Scientist: The target is a glyoxalase-like domain-containing protein from Actinomycetes: MATPWTLGCDAQDPQRQATFWAAALGYVREPGFEEPDAASIVDPDGVGPAIGWLRVPEAKSAKNRIHLDIRVAGEPPWDWPVRAGLIRAKVEQLRGLGASTVREEAYTDEEGRSILGHVVMQDPEGNEFCVA

The starting binder is a nanobody: QVQLVESGGGLVQPGGSLRLSCAASGSIRYRNSMGWYRQAPGEQRESVASMGMDGSTNYADSVKGRFTISRDNAKNTVALQMNSLKPEDTAVYYCHALRQFNGFRKEYWGQGTQVTVSS

Co-folded model of the target and the binder:
């Protein structure tokens, strides 16, 4: 039996970060959690960990050491064009919510062709994460 | 706001049993702990029983073997089964929850329910 855990984050704007990541993960705001200097989101299915943000004055100044990987294309084996479409659709959704694209990473298929692997992005406060 | 609402208190004779229940208005799955405190007149509030996120339990020495804490995550309830009650258990019993991350700490308290153990 695994130890339960939650994720705690710092933010200059906890409410904006919570809104962004709820959309990114399919999470919802924690019911009844209404704090001026903190925000919390939860998995509506109760499976994944809660994620919270505490307001801090300082901005991000260095690359984050923990990167979330958002999995939107299911599990292998993949239809690579279908997988790429799902990833790109998610990327465009997140860009509309305030994320920015850092780069795309390519993989090589069995026939040596270049295919979309994953996209590195930054959330609204510049924290790196990946869409795959 | 998360609200905690206790029920099940009352008057019982020594040796009797009561079951306290605490209904939460939000999910209890993410609380670092949930449990029960009590306060008798003129005394400080004391922890009675608690349950962590992993289901681990802690009990005050004075209630071990007589009280059992349980929770139902689907119903967002926490219960305290109190057996072999003694006059010393007379107190207002409060449901309590803790939410904590990154130095943020918030305690939630119910309004309390009176338990009286008397002949």
């Amino acid at each position: 039996m695994a130890t339960p855990w939650t994720l705690g984050c710092d933010a200059q704007d906890p409410q904006r970060q919570a809104t962004f990541w709820a959309a990114a993960l399919g999470y919802v705001r924690e019911p009844g959690f209404e704090e001026p200097d903190a925000a919390s989101i939860v998995d509506p299915d109760g499976v994944g960990p809660a994620i919270g943000w505490l307001r801090v004055p300082e901005a991000k100044s260095a690359k984050n050491r923990i990167h979330l990987d958002i999995r939107v294309a299911g599990e292998p084996p993949w239809d690579w064009p279908v997988r790429a479409g799902l990833i790109r659709a998610k990327v465009e959704q997140l860009r509309g919510l305030g994320a920015s694209t850092v780069r795309e990473e390519a993989y090589t298929d069995e026939e040596g062709r270049s295919i979309l692997g994953h996209v590195v992005m930054q959330d609204p406060e510049g924290n790196e994460f990946c869409v795959a | 706001q998360v609200q905690l609402v206790e029920s099940g208190g009352g008057l019982v004779q020594p040796g009797g049993s009561l079951r306290l229940s605490c209904a939460a208005s939000g999910s209890i799955r993410y609380r670092n702990s949930m449990g029960w405190y009590r306060q008798a007149p003129g005394e400080q509030r004391e922890s009675v029983a608690s349950m962590g996120m992993d289901g681990s339990t802690n009990y005050a020495d004075s209630v071990k073997g007589r009280f059992t804490i349980s929770r139902d995550n689907a119903k967002n309830t926490v219960a305290l089964q109190m057996n072999s009650l003694k006059p010393e258990d007379t107190a207002v019993y409060y449901c309590h929850a803790l939410r904590q991350f990154n130095g943020f700490r918030k305690e939630y308290w119910g309004q309390g329910t009176q338990v009286t153990v008397s002949s």

Numbering each chain sequentially, how does the binder sit?

Colleague: Every structure and binding effect we discuss is computed, not measured. The binder's CDR3 lays Phe101 and Phe104 against target Phe33, while binder Arg99 and Lys106 form salt bridges with target Glu30 and Glu35, respectively. CDR1 reaches target Glu30, Val42, Gly46 and Ala50, and CDR2 rests on target Pro4. This is our baseline until a step outranks it.

Scientist: What happens with S27L in CDR1 and K106R in CDR3?

Colleague: The pair ranks worse. Binder Ser27 has no lasting contact, whereas Lys106 pairs with target Glu35. Arginine keeps the charge in a broader tip, but the variant has no reliable pose, so neither mutation can be singled out.

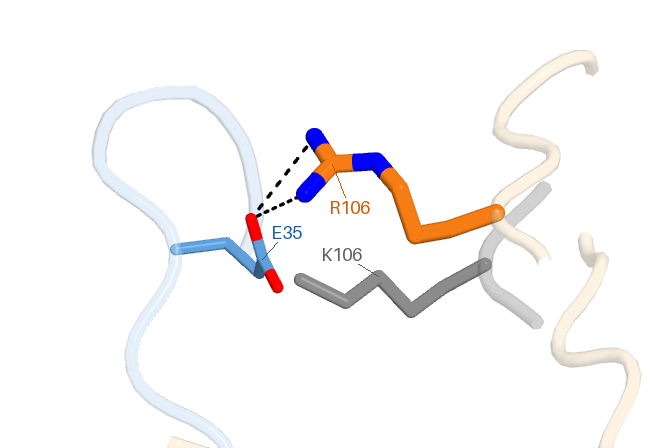
K106R beside target Glu35, with the old side chain gray, the new one orange and the target blue. The close-ups each come from a single predicted structure, whose polar contacts are dashed; a bond that most other predictions lack is treated as absent in the text.

Scientist: And N102S with F104H, both in CDR3?

Colleague: That is predicted to bind worse. Binder Asn102 hydrogen-bonds to target Asp10 and the Cys9 backbone, and binder Phe104 nestles among target Phe33, Glu35, Ala38 and Leu54. Serine is shorter and histidine more polar, and either could matter, though their placement is uncertain.

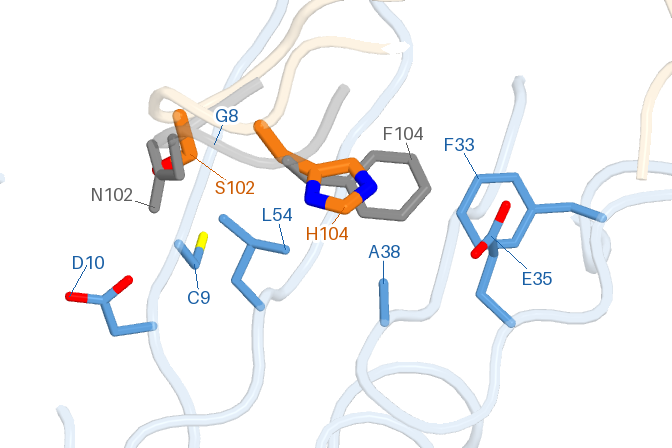
N102S and F104H with target Cys9, Asp10, Phe33 and Leu54.

Scientist: How do R29T and Y30V fare in CDR1?

Colleague: The calculation disfavors them. Binder Arg29 hydrogen-bonds to the backbone of target Gly46, and binder Tyr30 lies against target Val42 and Ala50. The short, branched replacements may not reach, but there is no dependable pose to check.

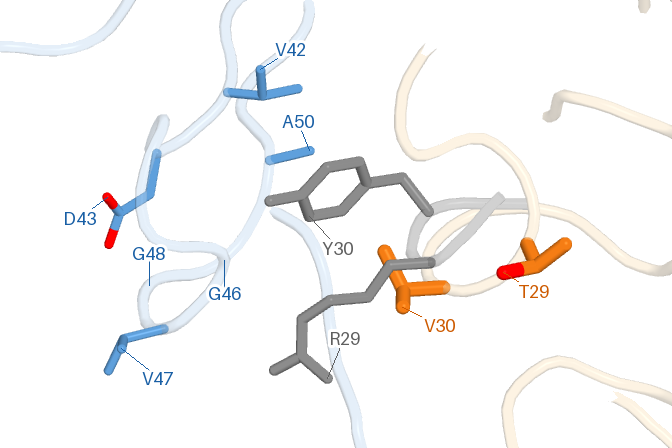
R29T and Y30V near target Val42, Gly46 and Ala50.

Scientist: What about Y30L alone?

Colleague: It ranks worse than the baseline. Leucine offers target Val42 and Ala50 a nonpolar surface without tyrosine's ring or hydroxyl. The model cannot settle where this variant sits, leaving the cause open.

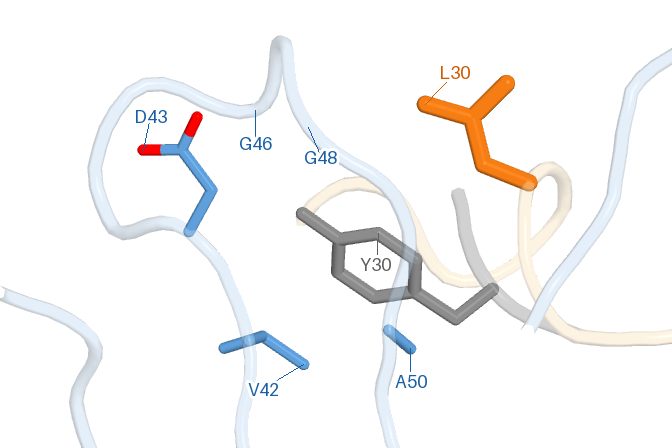
Y30L near target Val42, Asp43 and Ala50.

Scientist: What does F104R do in CDR3?

Colleague: By the model, it makes binding less likely. Arginine could in principle pair with target Glu35, but the ring it replaces also covers nonpolar target Phe33, Ala38 and Leu54. A charge probably suits that patch poorly, although the new contacts are unresolved.

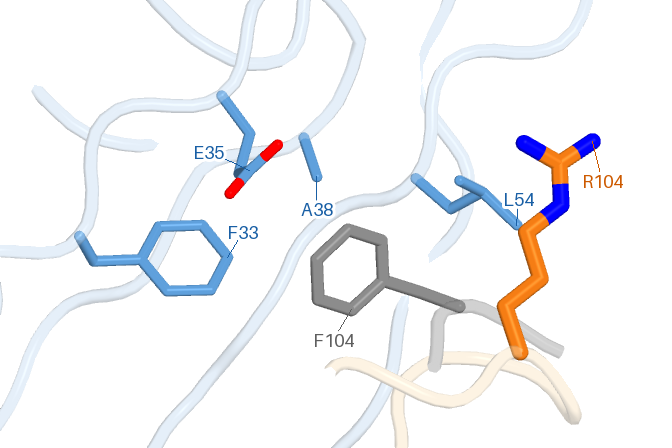
F104R laid onto the earlier design's pose, with target Phe33, Glu35, Ala38 and Leu54.

Scientist: Suppose R29H in CDR1 comes with R99W in CDR3?

Colleague: That step is disfavored. Binder Arg99 pairs with target Glu30, leans on Phe33 and hydrogen-bonds to Ser40, and tryptophan cannot supply its charge. Histidine may also fall short of target Gly46. With two mutations and no trustworthy pose, both explanations are tentative.

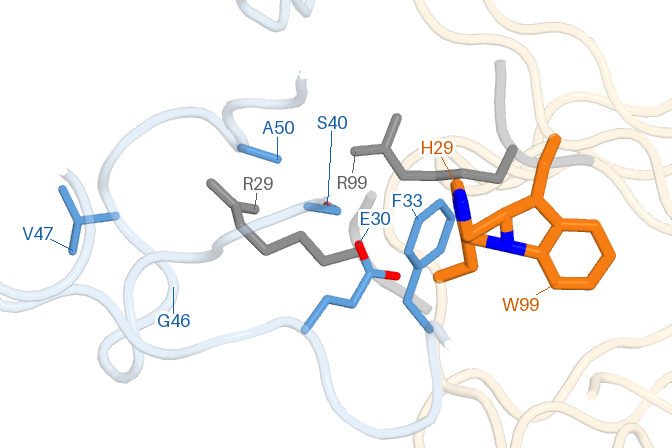
R29H and R99W with target Glu30, Phe33, Ser40 and Gly46.

Scientist: And F101L in CDR3?

Colleague: Predicted binding is worse. Binder Phe101 meets target Gly8, Phe33, Gly52 and Trp53. Glycines expose flat backbone, which a ring plausibly covers better than a branched leucine, though the leucine cannot be placed reliably.

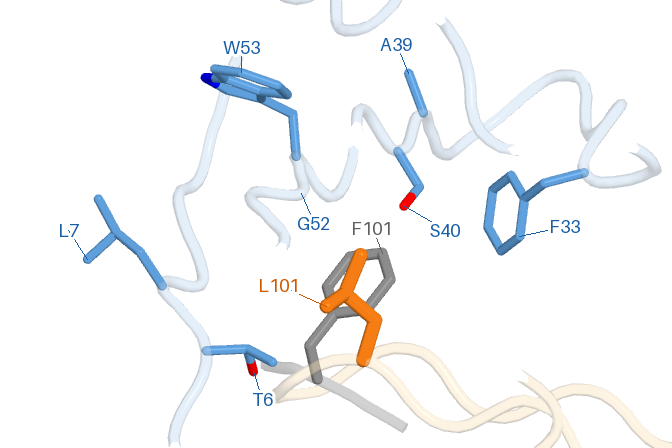
F101L among target Phe33, Gly52 and Trp53.

Scientist: How about G26Y in CDR1?

Colleague: It ranks worse. Binder Gly26 only grazes target Pro31. Tyrosine might crowd that spot or restrict a loop shape that glycine permits, but the modelled complex is too uncertain to say.

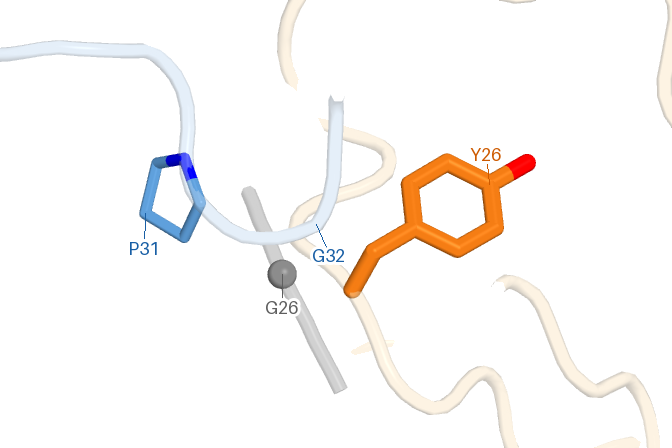
G26Y beside target Pro31 and Gly32.

Scientist: What comes of D54E in CDR2 with N102D in CDR3?

Colleague: The variant is less likely to bind, by the model, and has no clear pose. Binder Asp54 rests on target Pro4, and glutamate lengthens it. Aspartate at binder position 102 replaces a hydrogen-bond donor with a negative charge near target Asp10, so repulsion is one possibility.

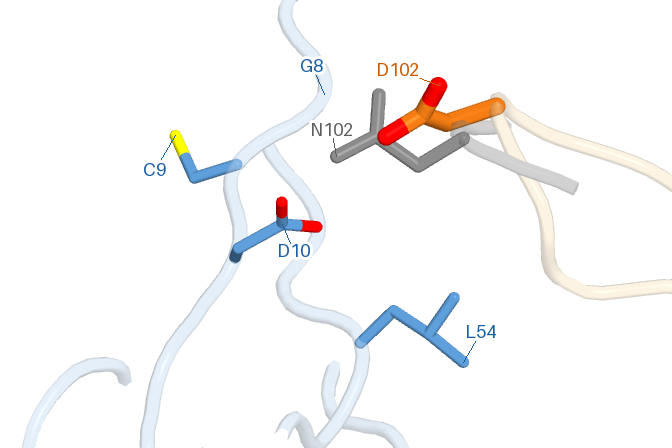
N102D with target Gly8, Cys9, Asp10 and Leu54.

Scientist: And Y30I in CDR1 with R99K in CDR3?

Colleague: Together they are predicted to bind worse. Isoleucine removes the ring beside target Val42 and Ala50. Lysine stays positive but lacks arginine's forked tip, which may help span target Glu30 and Ser40. Where either new side chain lands is unclear.

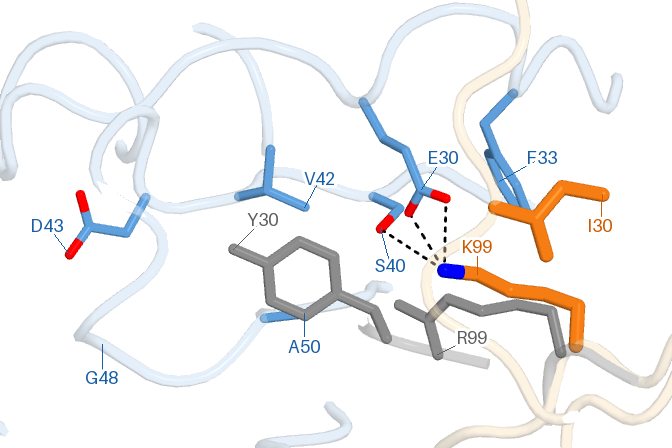
Y30I and R99K with target Glu30, Ser40, Val42 and Ala50.

Scientist: What does M53V do in CDR2?

Colleague: It is disfavored by the calculation. The flexible binder Met53 reaches target Pro4, and valine is shorter and stiffer. Without a credible pose, I cannot tell whether reach or loop shape matters.

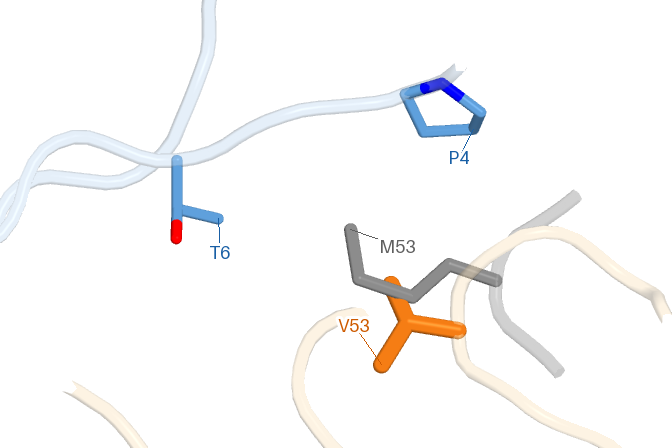
M53V near target Pro4 and Thr6.

Scientist: How does F104L compare with the baseline?

Colleague: It ranks worse, with its placement undetermined. Leucine is hydrophobic, so that property alone seems insufficient beside target Phe33, Ala38 and Leu54. Taken with the arginine and histidine variants, this suggests a preference for a large nonpolar ring.

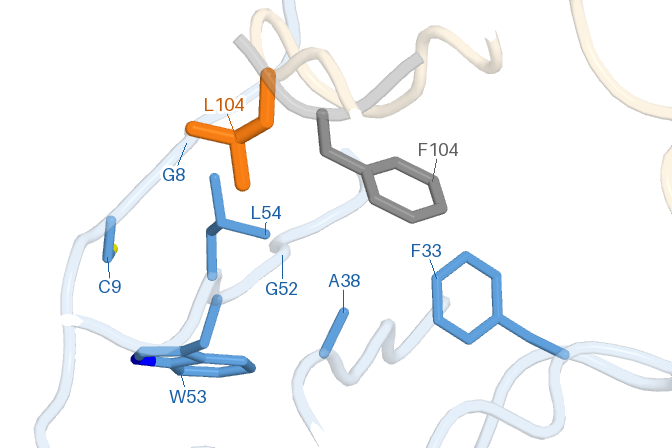
F104L among target Phe33, Ala38 and Leu54.

Scientist: And R99D in CDR3?

Colleague: The model finds binding less likely. Aspartate would turn the salt bridge with target Glu30 into a meeting of like charges, and offer less surface to target Phe33. That is inference, since no firm pose emerges.

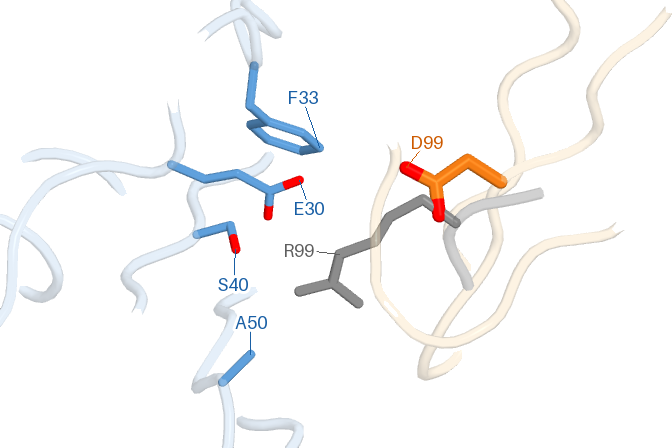
R99D with target Glu30, Phe33 and Ser40.

Scientist: What about S27L with R31F, both in CDR1?

Colleague: This pair ranks better and becomes the baseline. Where binder Ser27 has no steady partner, Leu27 tucks against target Glu30, Pro31 and Val42, and its backbone hydrogen-bonds to Glu30. Binder Phe31 gives up arginine's salt bridge with that glutamate and hardly meets it. Elsewhere, new hydrogen bonds join binder Gln1 to the target's Glu34 backbone, binder Ser25 to the target's Gly32 backbone, and binder Tyr108 to target Glu35.

Leucine plausibly helps seat the binder by covering the nonpolar proline and valine. Still, S27L ranks worse when paired with K106R, and neither of the present mutations appears alone, so the credit belongs to the pair.

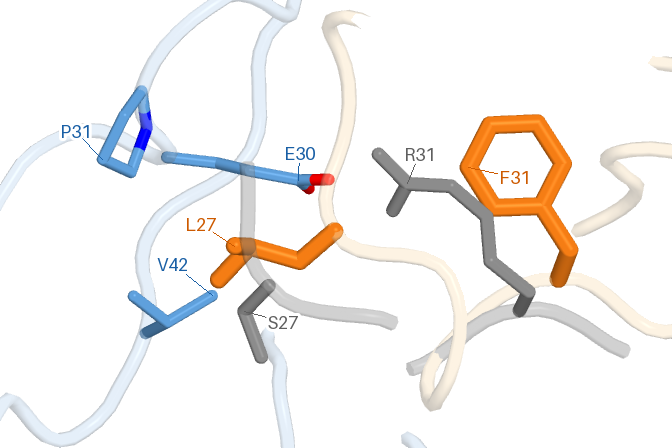
S27L and R31F with target Glu30, Pro31 and Val42.

Scientist: On that baseline, what does N102G do in CDR3?

Colleague: It is predicted to bind far better and is carried forward. Binder Asn102 lies against target Gly8 and Cys9 and hydrogen-bonds to Cys9 and Asp10, whereas glycine merely brushes Gly8. The contacts do not explain the gain. Glycine may relax the turn between binder Phe101 and Phe104, or spare the cost of stripping water from an amide.

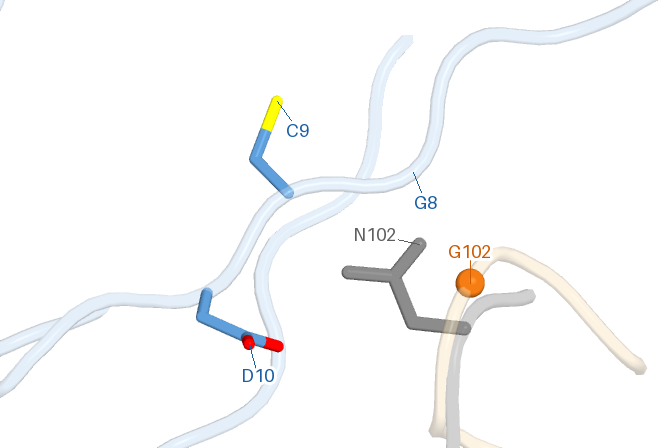
N102G beside target Gly8, Cys9 and Asp10.

Scientist: And Y30L in this version of CDR1?

Colleague: The calculation favors it, so it joins the baseline. Binder Leu30 touches target Glu30 and Ala50, where tyrosine touches Val42 and Ala50. Binder Arg29 loses its hold on target Gly46, and binder Phe101 leaves target Gly8.

The same mutation ranks worse in the starting design, so context matters. Perhaps, with binder Leu27 now covering target Val42, the tyrosine ring is dispensable and a smaller side chain fits more easily. The changes at binder positions 31 and 102 could also contribute.

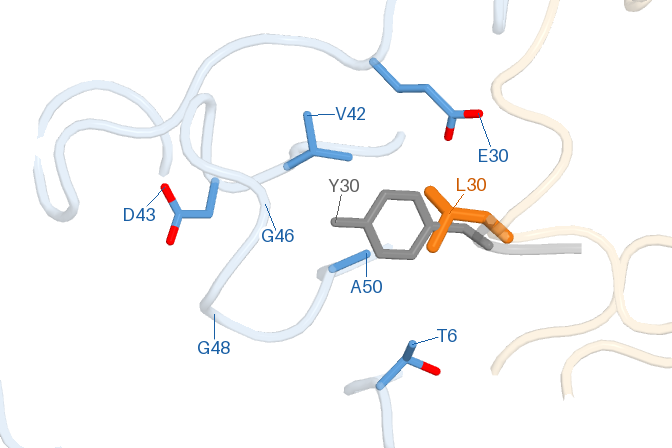
Y30L with target Glu30, Val42 and Ala50.

Scientist: How do R99Y and Y108N fare in CDR3?

Colleague: They rank far worse, and the baseline stands. Binder Tyr99 hydrogen-bonds to target Glu30 and Ser40 and still meets Phe33, but the salt bridge is gone. Binder Asn108 loses tyrosine's hydrogen bond and packing with target Glu35. Binder Val2 also lets go of target Phe33 and Glu35, and binder Ser25 loses its bond to target Gly32, although binder Met53 regains contact with target Pro4. A looser grip on the target's acidic loop is a likely reason, with each mutation's share unknown.

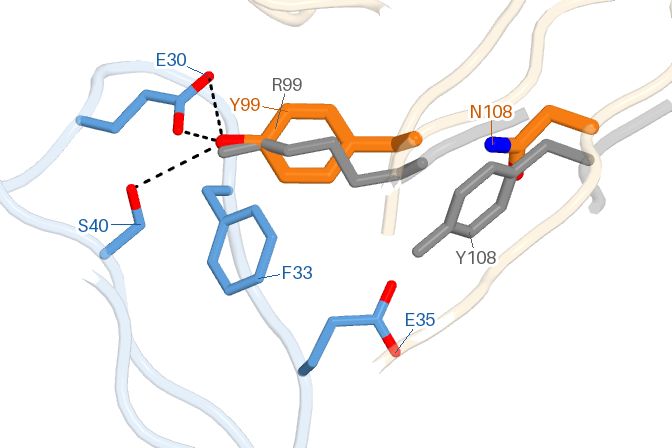
R99Y and Y108N with target Glu30, Phe33, Glu35 and Ser40.

Scientist: Which design comes out best overall?

Colleague: The one carrying S27L, Y30L, R31F and N102G, which ranks far better than the start and has a confidently predicted interface: QVQLVESGGGLVQPGGSLRLSCAASGLIRLFNSMGWYRQAPGEQRESVASMGMDGSTNYADSVKGRFTISRDNAKNTVALQMNSLKPEDTAVYYCHALRQFGGFRKEYWGQGTQVTVSS

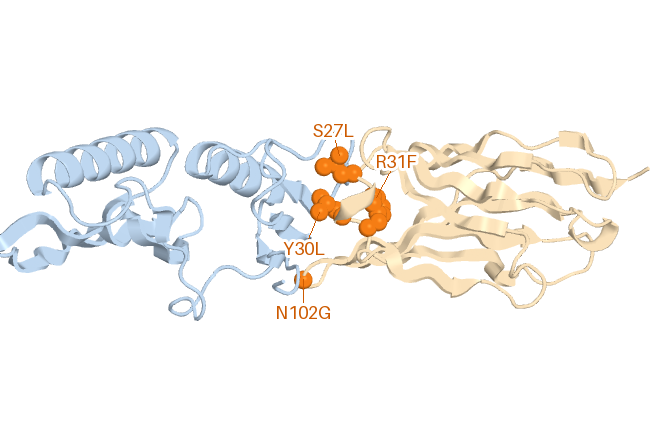
The final complex, with the target pale blue, the binder pale orange and side chains that differ from the start as orange spheres.

Scientist: So what does this target want from a binder?

Colleague: The predictions favor a broad grip on the target loop from Glu30 to Glu35. Its acids suit the positive binder Arg99 and Lys106 and the hydrogen-bonding Tyr108, with support from binder framework residues Gln1, Val2 and Ser25 along the loop. Target Phe33 and the neighboring strands suit phenylalanine at binder positions 101 and 104, with glycine favored at 102. In CDR1, the calculation favors Leu27 together with Phe31, and Leu30 once those and Gly102 are present.

The predictions argue against replacing binder Arg99, trading either CDR3 phenylalanine for leucine, or putting arginine at 104, tyrosine at 26 or valine at 53. Most of those comparisons come from the starting design, and Y30L shows that a preference can reverse when the rest of the binder changes.